The starting binder covered a surface of helices and loops, rich in aromatic side chains, on an antitoxin SocA-like Panacea domain-containing protein from Mycoplasmatota.

Target: MIMYKKYSYKDISDWFLAKESMTHKKLQKLTYYAEAWSWALLKHGILNDTAFQAWIHGPVSPELWEVYKNYGWNDIPKKDLRNDYLFDEKTLDVLDAVWTTYGQKSGYELECLSHSEDPWKKARNGLLEFQPSNNVINSEDMKIYYISIYNGD

Starting minibinder, 84 residues: MKLVKLEFSKEEIEELKRIAEENGNEELFEKVEKAIEKGTGEVEEELLEKYRKRTLAAIKLALEDPENAESNLKNIEYSLKVGN

The two are predicted to dock like this:
Amino acid sequence: MIMYKKYSYKDISDWFLAKESMTHKKLQKLTYYAEAWSWALLKHGILNDTAFQAWIHGPVSPELWEVYKNYGWNDIPKKDLRNDYLFDEKTLDVLDAVWTTYGQKSGYELECLSHSEDPWKKARNGLLEFQPSNNVINSEDMKIYYISIYNGD
Amino acid sequence: MKLVKLEFSKEEIEELKRIAEENGNEELFEKVEKAIEKGTGEVEEELLEKYRKRTLAAIKLALEDPENAESNLKNIEYSLKVGN
Repeated sequence: MIMYKKYSYKDISDWFLAKESMTHKKLQKLTYYAEAWSWALLKHGILNDTAFQAWIHGPVSPELWEVYKNYGWNDIPKKDLRNDYLFDEKTLDVLDAVWTTYGQKSGYELECLSHSEDPWKKARNGLLEFQPSNNVINSEDMKIYYISIYNGD
Repeated sequence: MKLVKLEFSKEEIEELKRIAEENGNEELFEKVEKAIEKGTGEVEEELLEKYRKRTLAAIKLALEDPENAESNLKNIEYSLKVGN
């Protein structure tokens, strides 16, 4: 059995916060896209301590929510020290690609984007747009969908 | 781009309370009311009415679903606090 190295949501989200200060919503989406694109590009996830749920405003890690919820709508401060040394090269390649692709978008733009994508939509499973949900977003749906974007977009 | 906070009328809050009472979900209503009182996230002014209506609808649906009160609260707090 091959054991892939995986990381805490805190370490992955800290990598993004070392890039810049950002809203909680943006951090959630970037961390989601890191996991989602890991499934597409590495064929496995990179997170060992959370699963994203299909909340009203897009994918959310409940654990990451608990860490930063008290910032509310205020930006979470940038981290001064980079933590690149924690990650293997393949993981860093995914993180860099996610930042390049999504890092200029606002949390609102990323929310809108996630709403248009199969993984979140399938996890909603016919719920009303405004209906709260804790449905877990399926990793196989992430893999299938983001591979299709990689190959066809 | 002007950012404004969500606000709910006294009538809307009383309706939420009634819904909570009808569904036996008063504890969730109290927590949601406190979250609203502590302040909401900001939205672009042109999106205010859309987001206000969506948030109100989400709260009503959460109050009608007491079996999932804890997770519904997290969803609602996210909607109220993380705004834009």

The binder's fourth helix lay across target Trp55, His57 and Trp65, while its third helix met the loop around target Phe130. All structures and binding effects here are model predictions, and experiments might show something different.

## Variant 1

Alanine went in place of Ser79, tyrosine in place of Lys81 and leucine in place of Val82. On the target, the serine had hydrogen-bonded to His57, the lysine had touched Trp65 and Trp73, and the valine His24, Lys25 and Trp65. Computed binding went down. Leu82 added target Gly72, perhaps too little to offset the lost His57 bond and lysine packing.

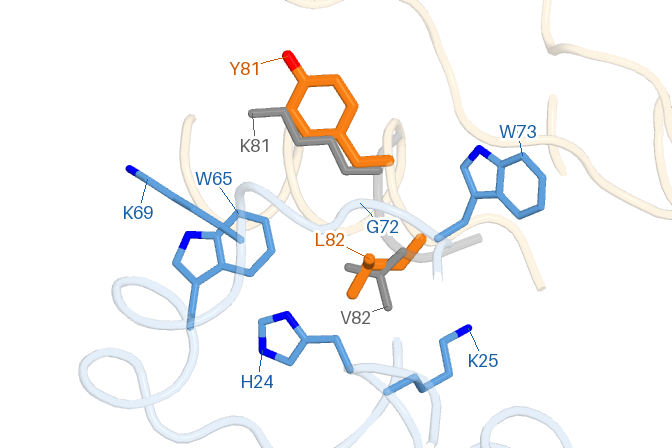
Leucine in place of Val82 and tyrosine in place of Lys81 (old side chains gray, new orange), with target His24, Trp65 and Trp73 (blue). The close-ups each come from a single predicted structure, whose polar contacts are dashed; a bond that most other predictions lack is treated as absent in the text.

## Variant 2

This variant had glycine in place of Glu42, aspartate in place of Asn75 and arginine in place of Asn84. The originals had touched, respectively, target Trp73; Trp55, Ile56, Pro132 and Ser133; and, faintly, Lys25. The modelled interaction got stronger, and this became the incumbent, the design carried forward.

Binder Asp75 kept the hydrogen bonds to the backbone of target Ile56 and Ser133. Terminal Arg84 engaged target Thr23 and formed a salt bridge with the target's own Asp75, while Gly42 largely released Trp73. The charge pair may have helped, but no mutation was tested alone.

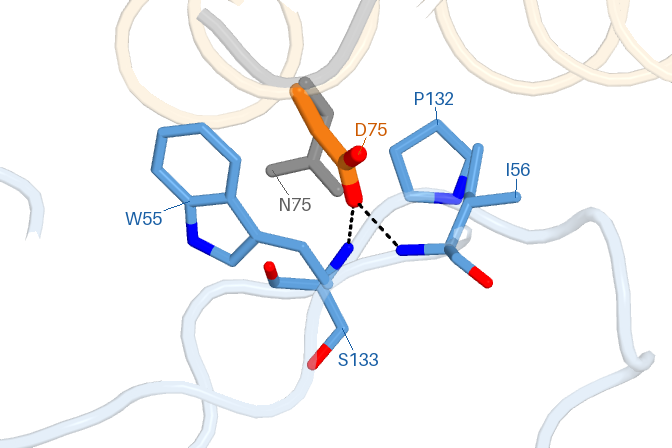
Aspartate in place of Asn75, with target Trp55, Ile56, Pro132 and Ser133.

## Variant 3

Phenylalanine went in place of Leu3, isoleucine in place of Lys74 and histidine in place of Arg84, whose target partners had been Trp73, Trp55, and Thr23 with Asp75. Computed binding fell sharply. The first two contacts survived, but His84 turned to target Lys25 and His57, suggesting that losing arginine's reach and charge was costly.

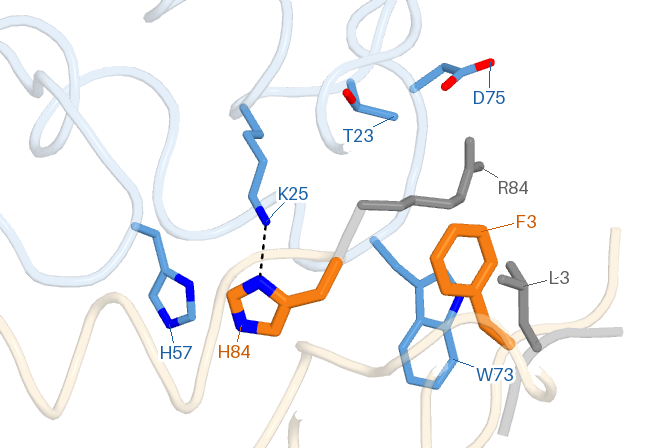
Histidine in place of Arg84 and phenylalanine in place of Leu3, with target Thr23, Lys25 and Trp73.

## Variant 4

The mutations were leucine in place of Lys50, leucine in place of Ala58 and glutamine in place of Tyr78. Lys50 had grazed target Tyr108, Ala58 had met Pro132, and Tyr78 had nestled among Trp55, His57, Val60 and Trp65. This was expected to be a much weaker binder. It could not be placed reliably, so blaming the missing ring remained a guess.

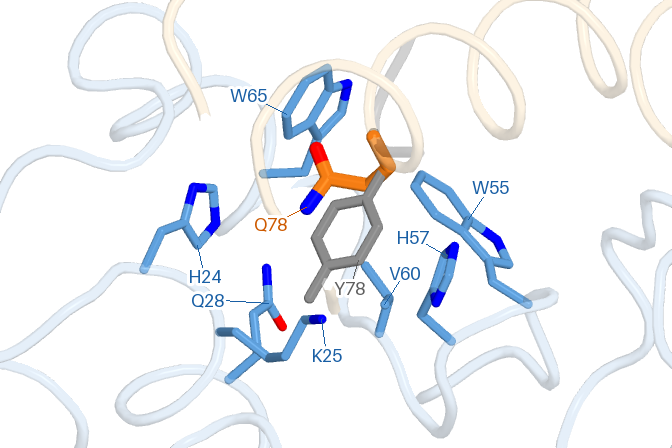
Glutamine in place of Tyr78, overlaid on the earlier pose, with target Trp55, His57 and Trp65.

## Variant 5

Glutamate went in place of Leu47, proline in place of Lys74 and glutamate in place of Arg84, which had contacted target Tyr108, Trp55, and Thr23 with Asp75. The modelled interaction got far weaker. Glu84 paired with target Lys25 instead, and Glu47 scarcely reached Tyr108. Proline may also have strained the fourth helix.

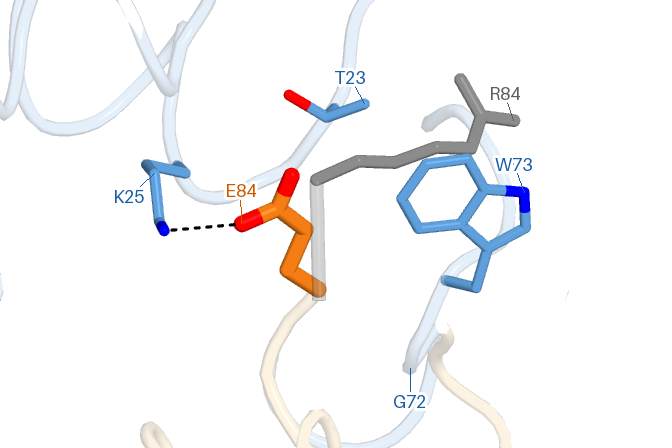
Glutamate in place of Arg84, with the old binder overlaid on the new pose near target Thr23 and Lys25.

## Variant 6

This variant carried isoleucine in place of Thr40, phenylalanine in place of Tyr51 and lysine in place of Arg84. Thr40 had brushed target Trp73, Tyr51 had hydrogen-bonded to Lys25 and Glu111, and Arg84 had held Thr23 and Asp75. Computed binding dropped steeply. Lacking the hydroxyl, Phe51 lost both bonds, and Lys84 moved to target Tyr108 despite keeping the charge. Either loss could have contributed.

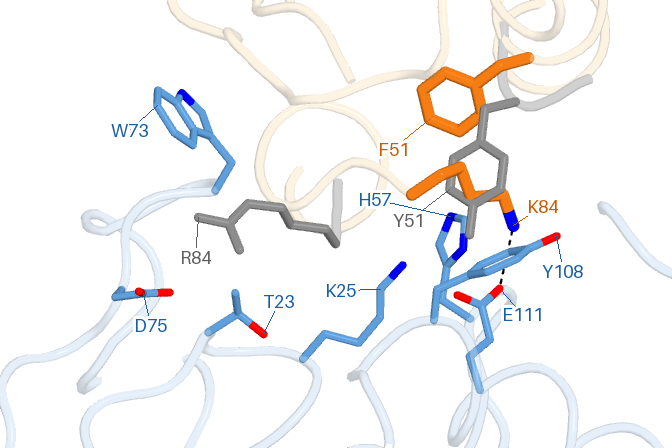
Lysine in place of Arg84 and phenylalanine in place of Tyr51, with target Lys25, Asp75, Tyr108 and Glu111.

## Variant 7

Leucine went in place of Lys74, a fourth-helix residue resting on target Trp55. Computed binding stayed about the same, and the incumbent was kept. Leucine preserved that contact, which probably depended more on hydrocarbon than on charge.

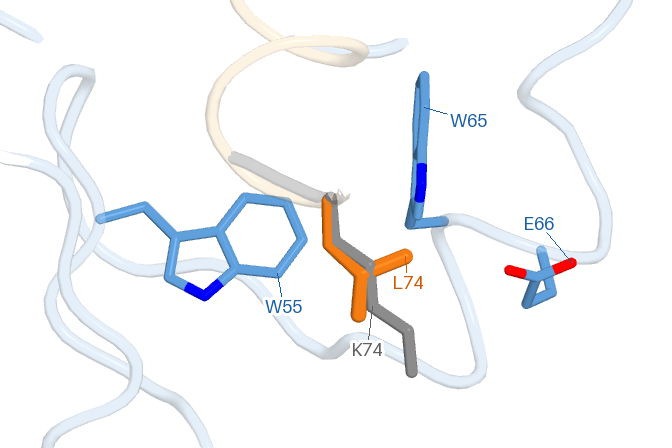
Leucine in place of Lys74, with target Trp55, Trp65 and Glu66.

## Variant 8

Valine went in place of Tyr78, which had sat among target Trp55, His57, Val60 and Trp65. The modelled interaction became much weaker, and no dependable pose emerged. A short, branched side chain probably could not fill this aromatic site, and valine also suits helices poorly.

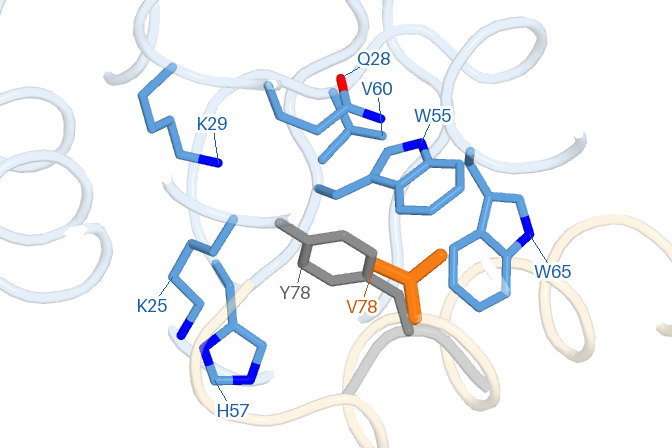
Valine in place of Tyr78, overlaid on the earlier pose, with target Trp55, His57, Val60 and Trp65.

## Variant 9

On the third helix, phenylalanine went in place of Leu61, which had lain against target Phe130 and Gln131. Computed binding went up, making this the incumbent. The ring kept both contacts and added Pro132, plausibly covering the loop more fully. Binder Arg54 also gained packing with target Ile56, a hydrogen bond to His57 and a salt bridge with Glu111.

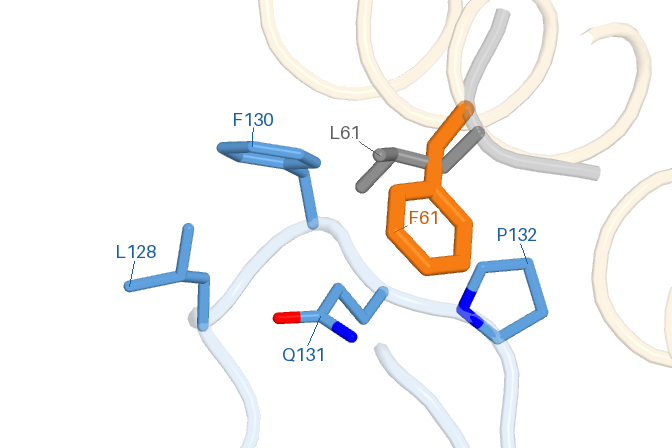
Phenylalanine in place of Leu61, with target Phe130, Gln131 and Pro132.

## Variant 10

Serine went in place of Ala58, which had lightly touched target Ile56, Phe130 and Pro132. The result was expected to be a weaker binder. Serine hydrogen-bonded to the Phe130 backbone, but that may not have repaid the cost of stripping water from a hydroxyl in nonpolar surroundings.

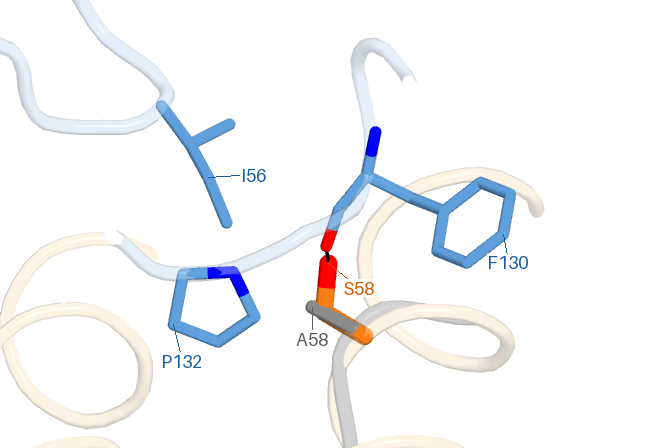
Serine in place of Ala58, with target Ile56, Phe130 and Pro132.

## Variant 11

Threonine went in place of Ser79, a hydrogen-bond partner of target His57. The modelled interaction weakened. That bond persisted, but binder Phe61 and Ile76 lost target Pro132, and Arg84 lost its hydrogen bond to Thr23. The extra methyl may have nudged the binder aside.

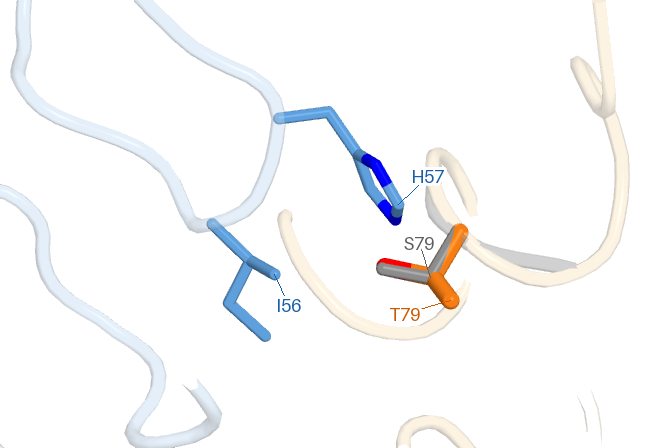
Threonine in place of Ser79, with target Ile56 and His57.

## Variant 12

Tyrosine went in place of Lys50, isoleucine in place of Phe61 and glutamine in place of Arg84. Their target partners had been Tyr108, the Phe130 loop, and Thr23 with Asp75. Computed binding went far down. Tyr50 bonded to target Glu129 instead, and Ile61 retained the loop contacts. Neutral Gln84 lost the salt bridge, one likely contributor.

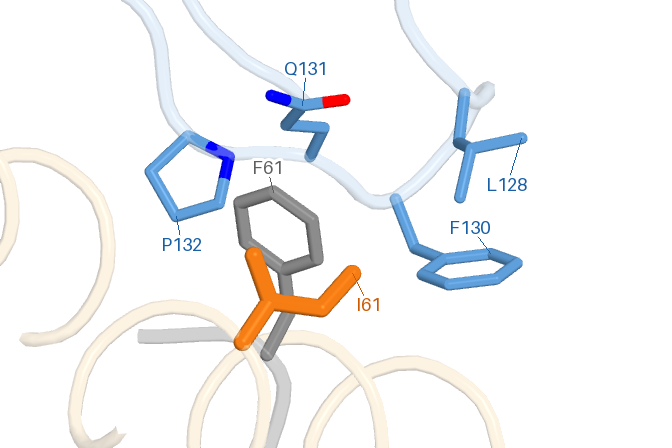
Isoleucine in place of Phe61, with target Phe130, Gln131 and Pro132.

## Variant 13

Leucine went in place of Thr40, a loop residue without a lasting target contact. The modelled interaction got weaker. A backbone hydrogen bond to target Trp73 appeared, but binder Tyr51 and Arg54 lost their bonds to target Lys25 and His57, perhaps an unfavorable trade.

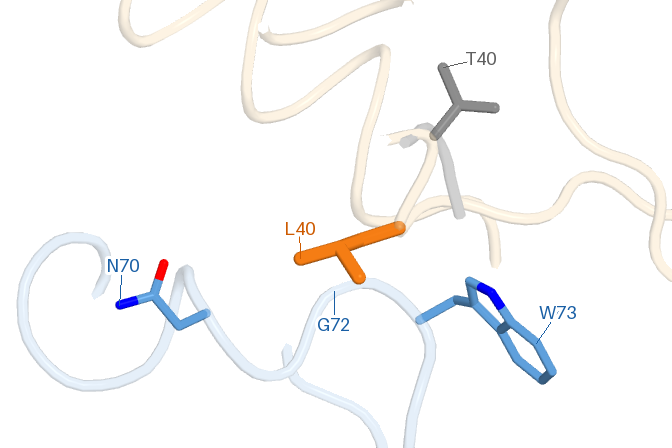
Leucine in place of Thr40, with target Asn70, Gly72 and Trp73.

## Variant 14

Arginine went in place of Lys81, which had leaned on target Trp65 and bonded backbone to backbone with Trp73. Computed binding declined. Arginine kept both and added a hydrogen bond to target Asn70. However, binder Val82 lost Trp65 and Gly83 lost Lys25, suggesting that the tail had shifted.

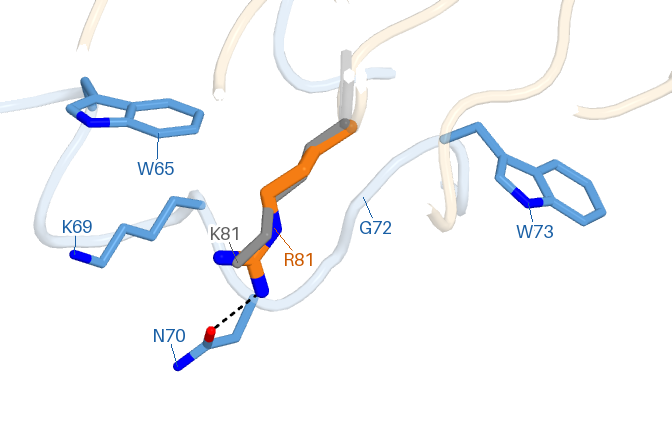
Arginine in place of Lys81, with target Trp65, Asn70 and Trp73.

## Variant 15

Histidine went in place of Tyr51, and tryptophan in place of both binder Asp75 and Ile76. Tyr51 had bonded to target Lys25 and Glu111, Asp75 to Ile56 and Ser133, and Ile76 had touched Pro132. This was expected to be a far weaker binder. Its pose was uncertain, though two bulky rings could well have crowded the interface.

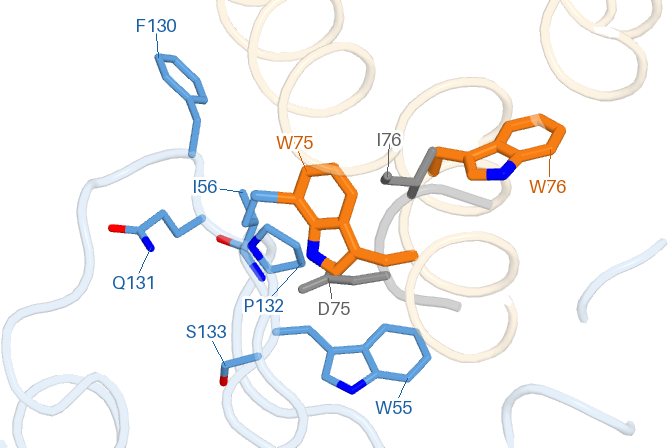
Tryptophan in place of binder Asp75 and Ile76, with target Trp55, Ile56 and Pro132.

## Variant 16

Leucine went in place of Asn72, which had met target Pro132 from the fourth helix. The modelled interaction weakened greatly. Leucine added Ser133, while binder Ile76 lost Pro132 and Val82 lost His24 and Trp65. The helix may have tilted, but the contacts did not fully explain so large a drop.

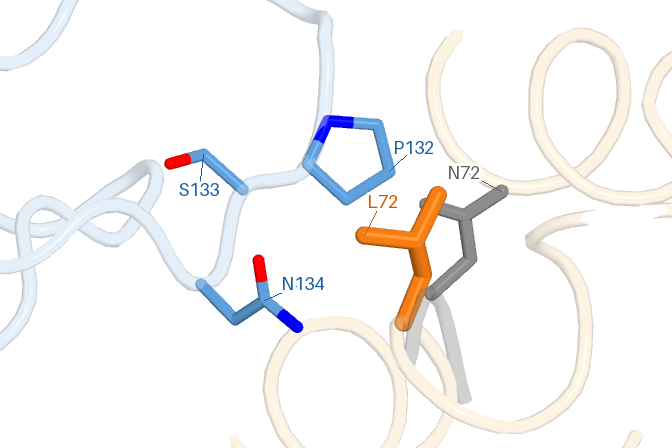
Leucine in place of Asn72, with target Pro132, Ser133 and Asn134.

## Variant 17

Isoleucine went in place of Leu6, valine in place of Ala62 and serine in place of Tyr78. Only the tyrosine had made steady contacts, with target Trp55, His57, Val60 and Trp65. Computed binding fell a long way. Val62 reached target Pro132, but Ser78 lost His57 and Val60, again pointing to the missing ring.

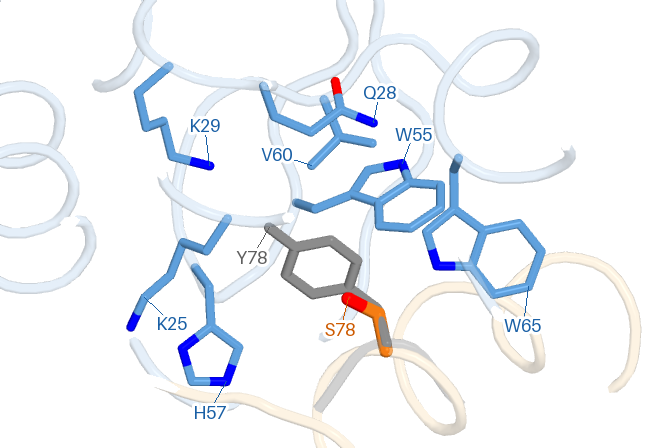
Serine in place of Tyr78, with target Trp55, His57, Val60 and Trp65.

## Final design

Variant 9 was the best overall in predicted binding. It carried glycine in place of Glu42, phenylalanine in place of Leu61, aspartate in place of Asn75 and arginine in place of Asn84.

Final sequence: MKLVKLEFSKEEIEELKRIAEENGNEELFEKVEKAIEKGTGGVEEELLEKYRKRTLAAIKFALEDPENAESNLKDIEYSLKVGR

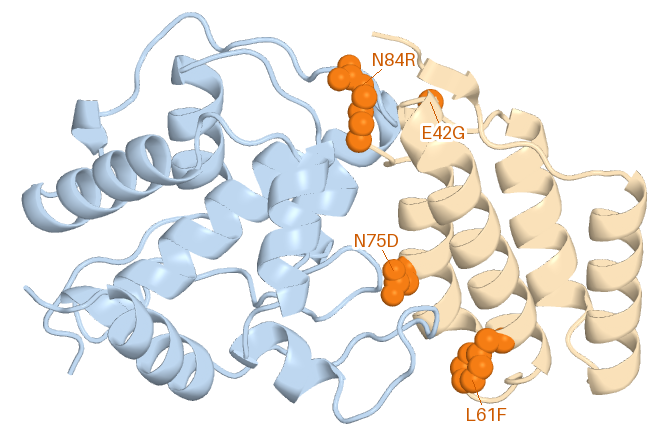
The final complex, with the target pale blue, the binder pale orange and mutated side chains as orange spheres.

The predictions favored aromatic rings at two binder positions, each supported by a single mutation: Tyr78 among target Trp55, His57, Val60 and Trp65, and Phe61 against the Phe130 loop. Combined mutations suggested, less firmly, arginine at 84 to reach target Thr23 and Asp75, a tyrosine hydroxyl at 51 for Lys25 and Glu111, and a compact hydrogen-bond acceptor at 75 for the backbone of Ile56 and Ser133.

They also favored keeping binder Thr40, Ala58, Asn72, Ser79 and Lys81, whereas position 74 tolerated leucine. The changes to avoid were shrinking residue 78 and adding bulk at close-fitting positions, where a new local contact often came with losses elsewhere and weaker predicted binding.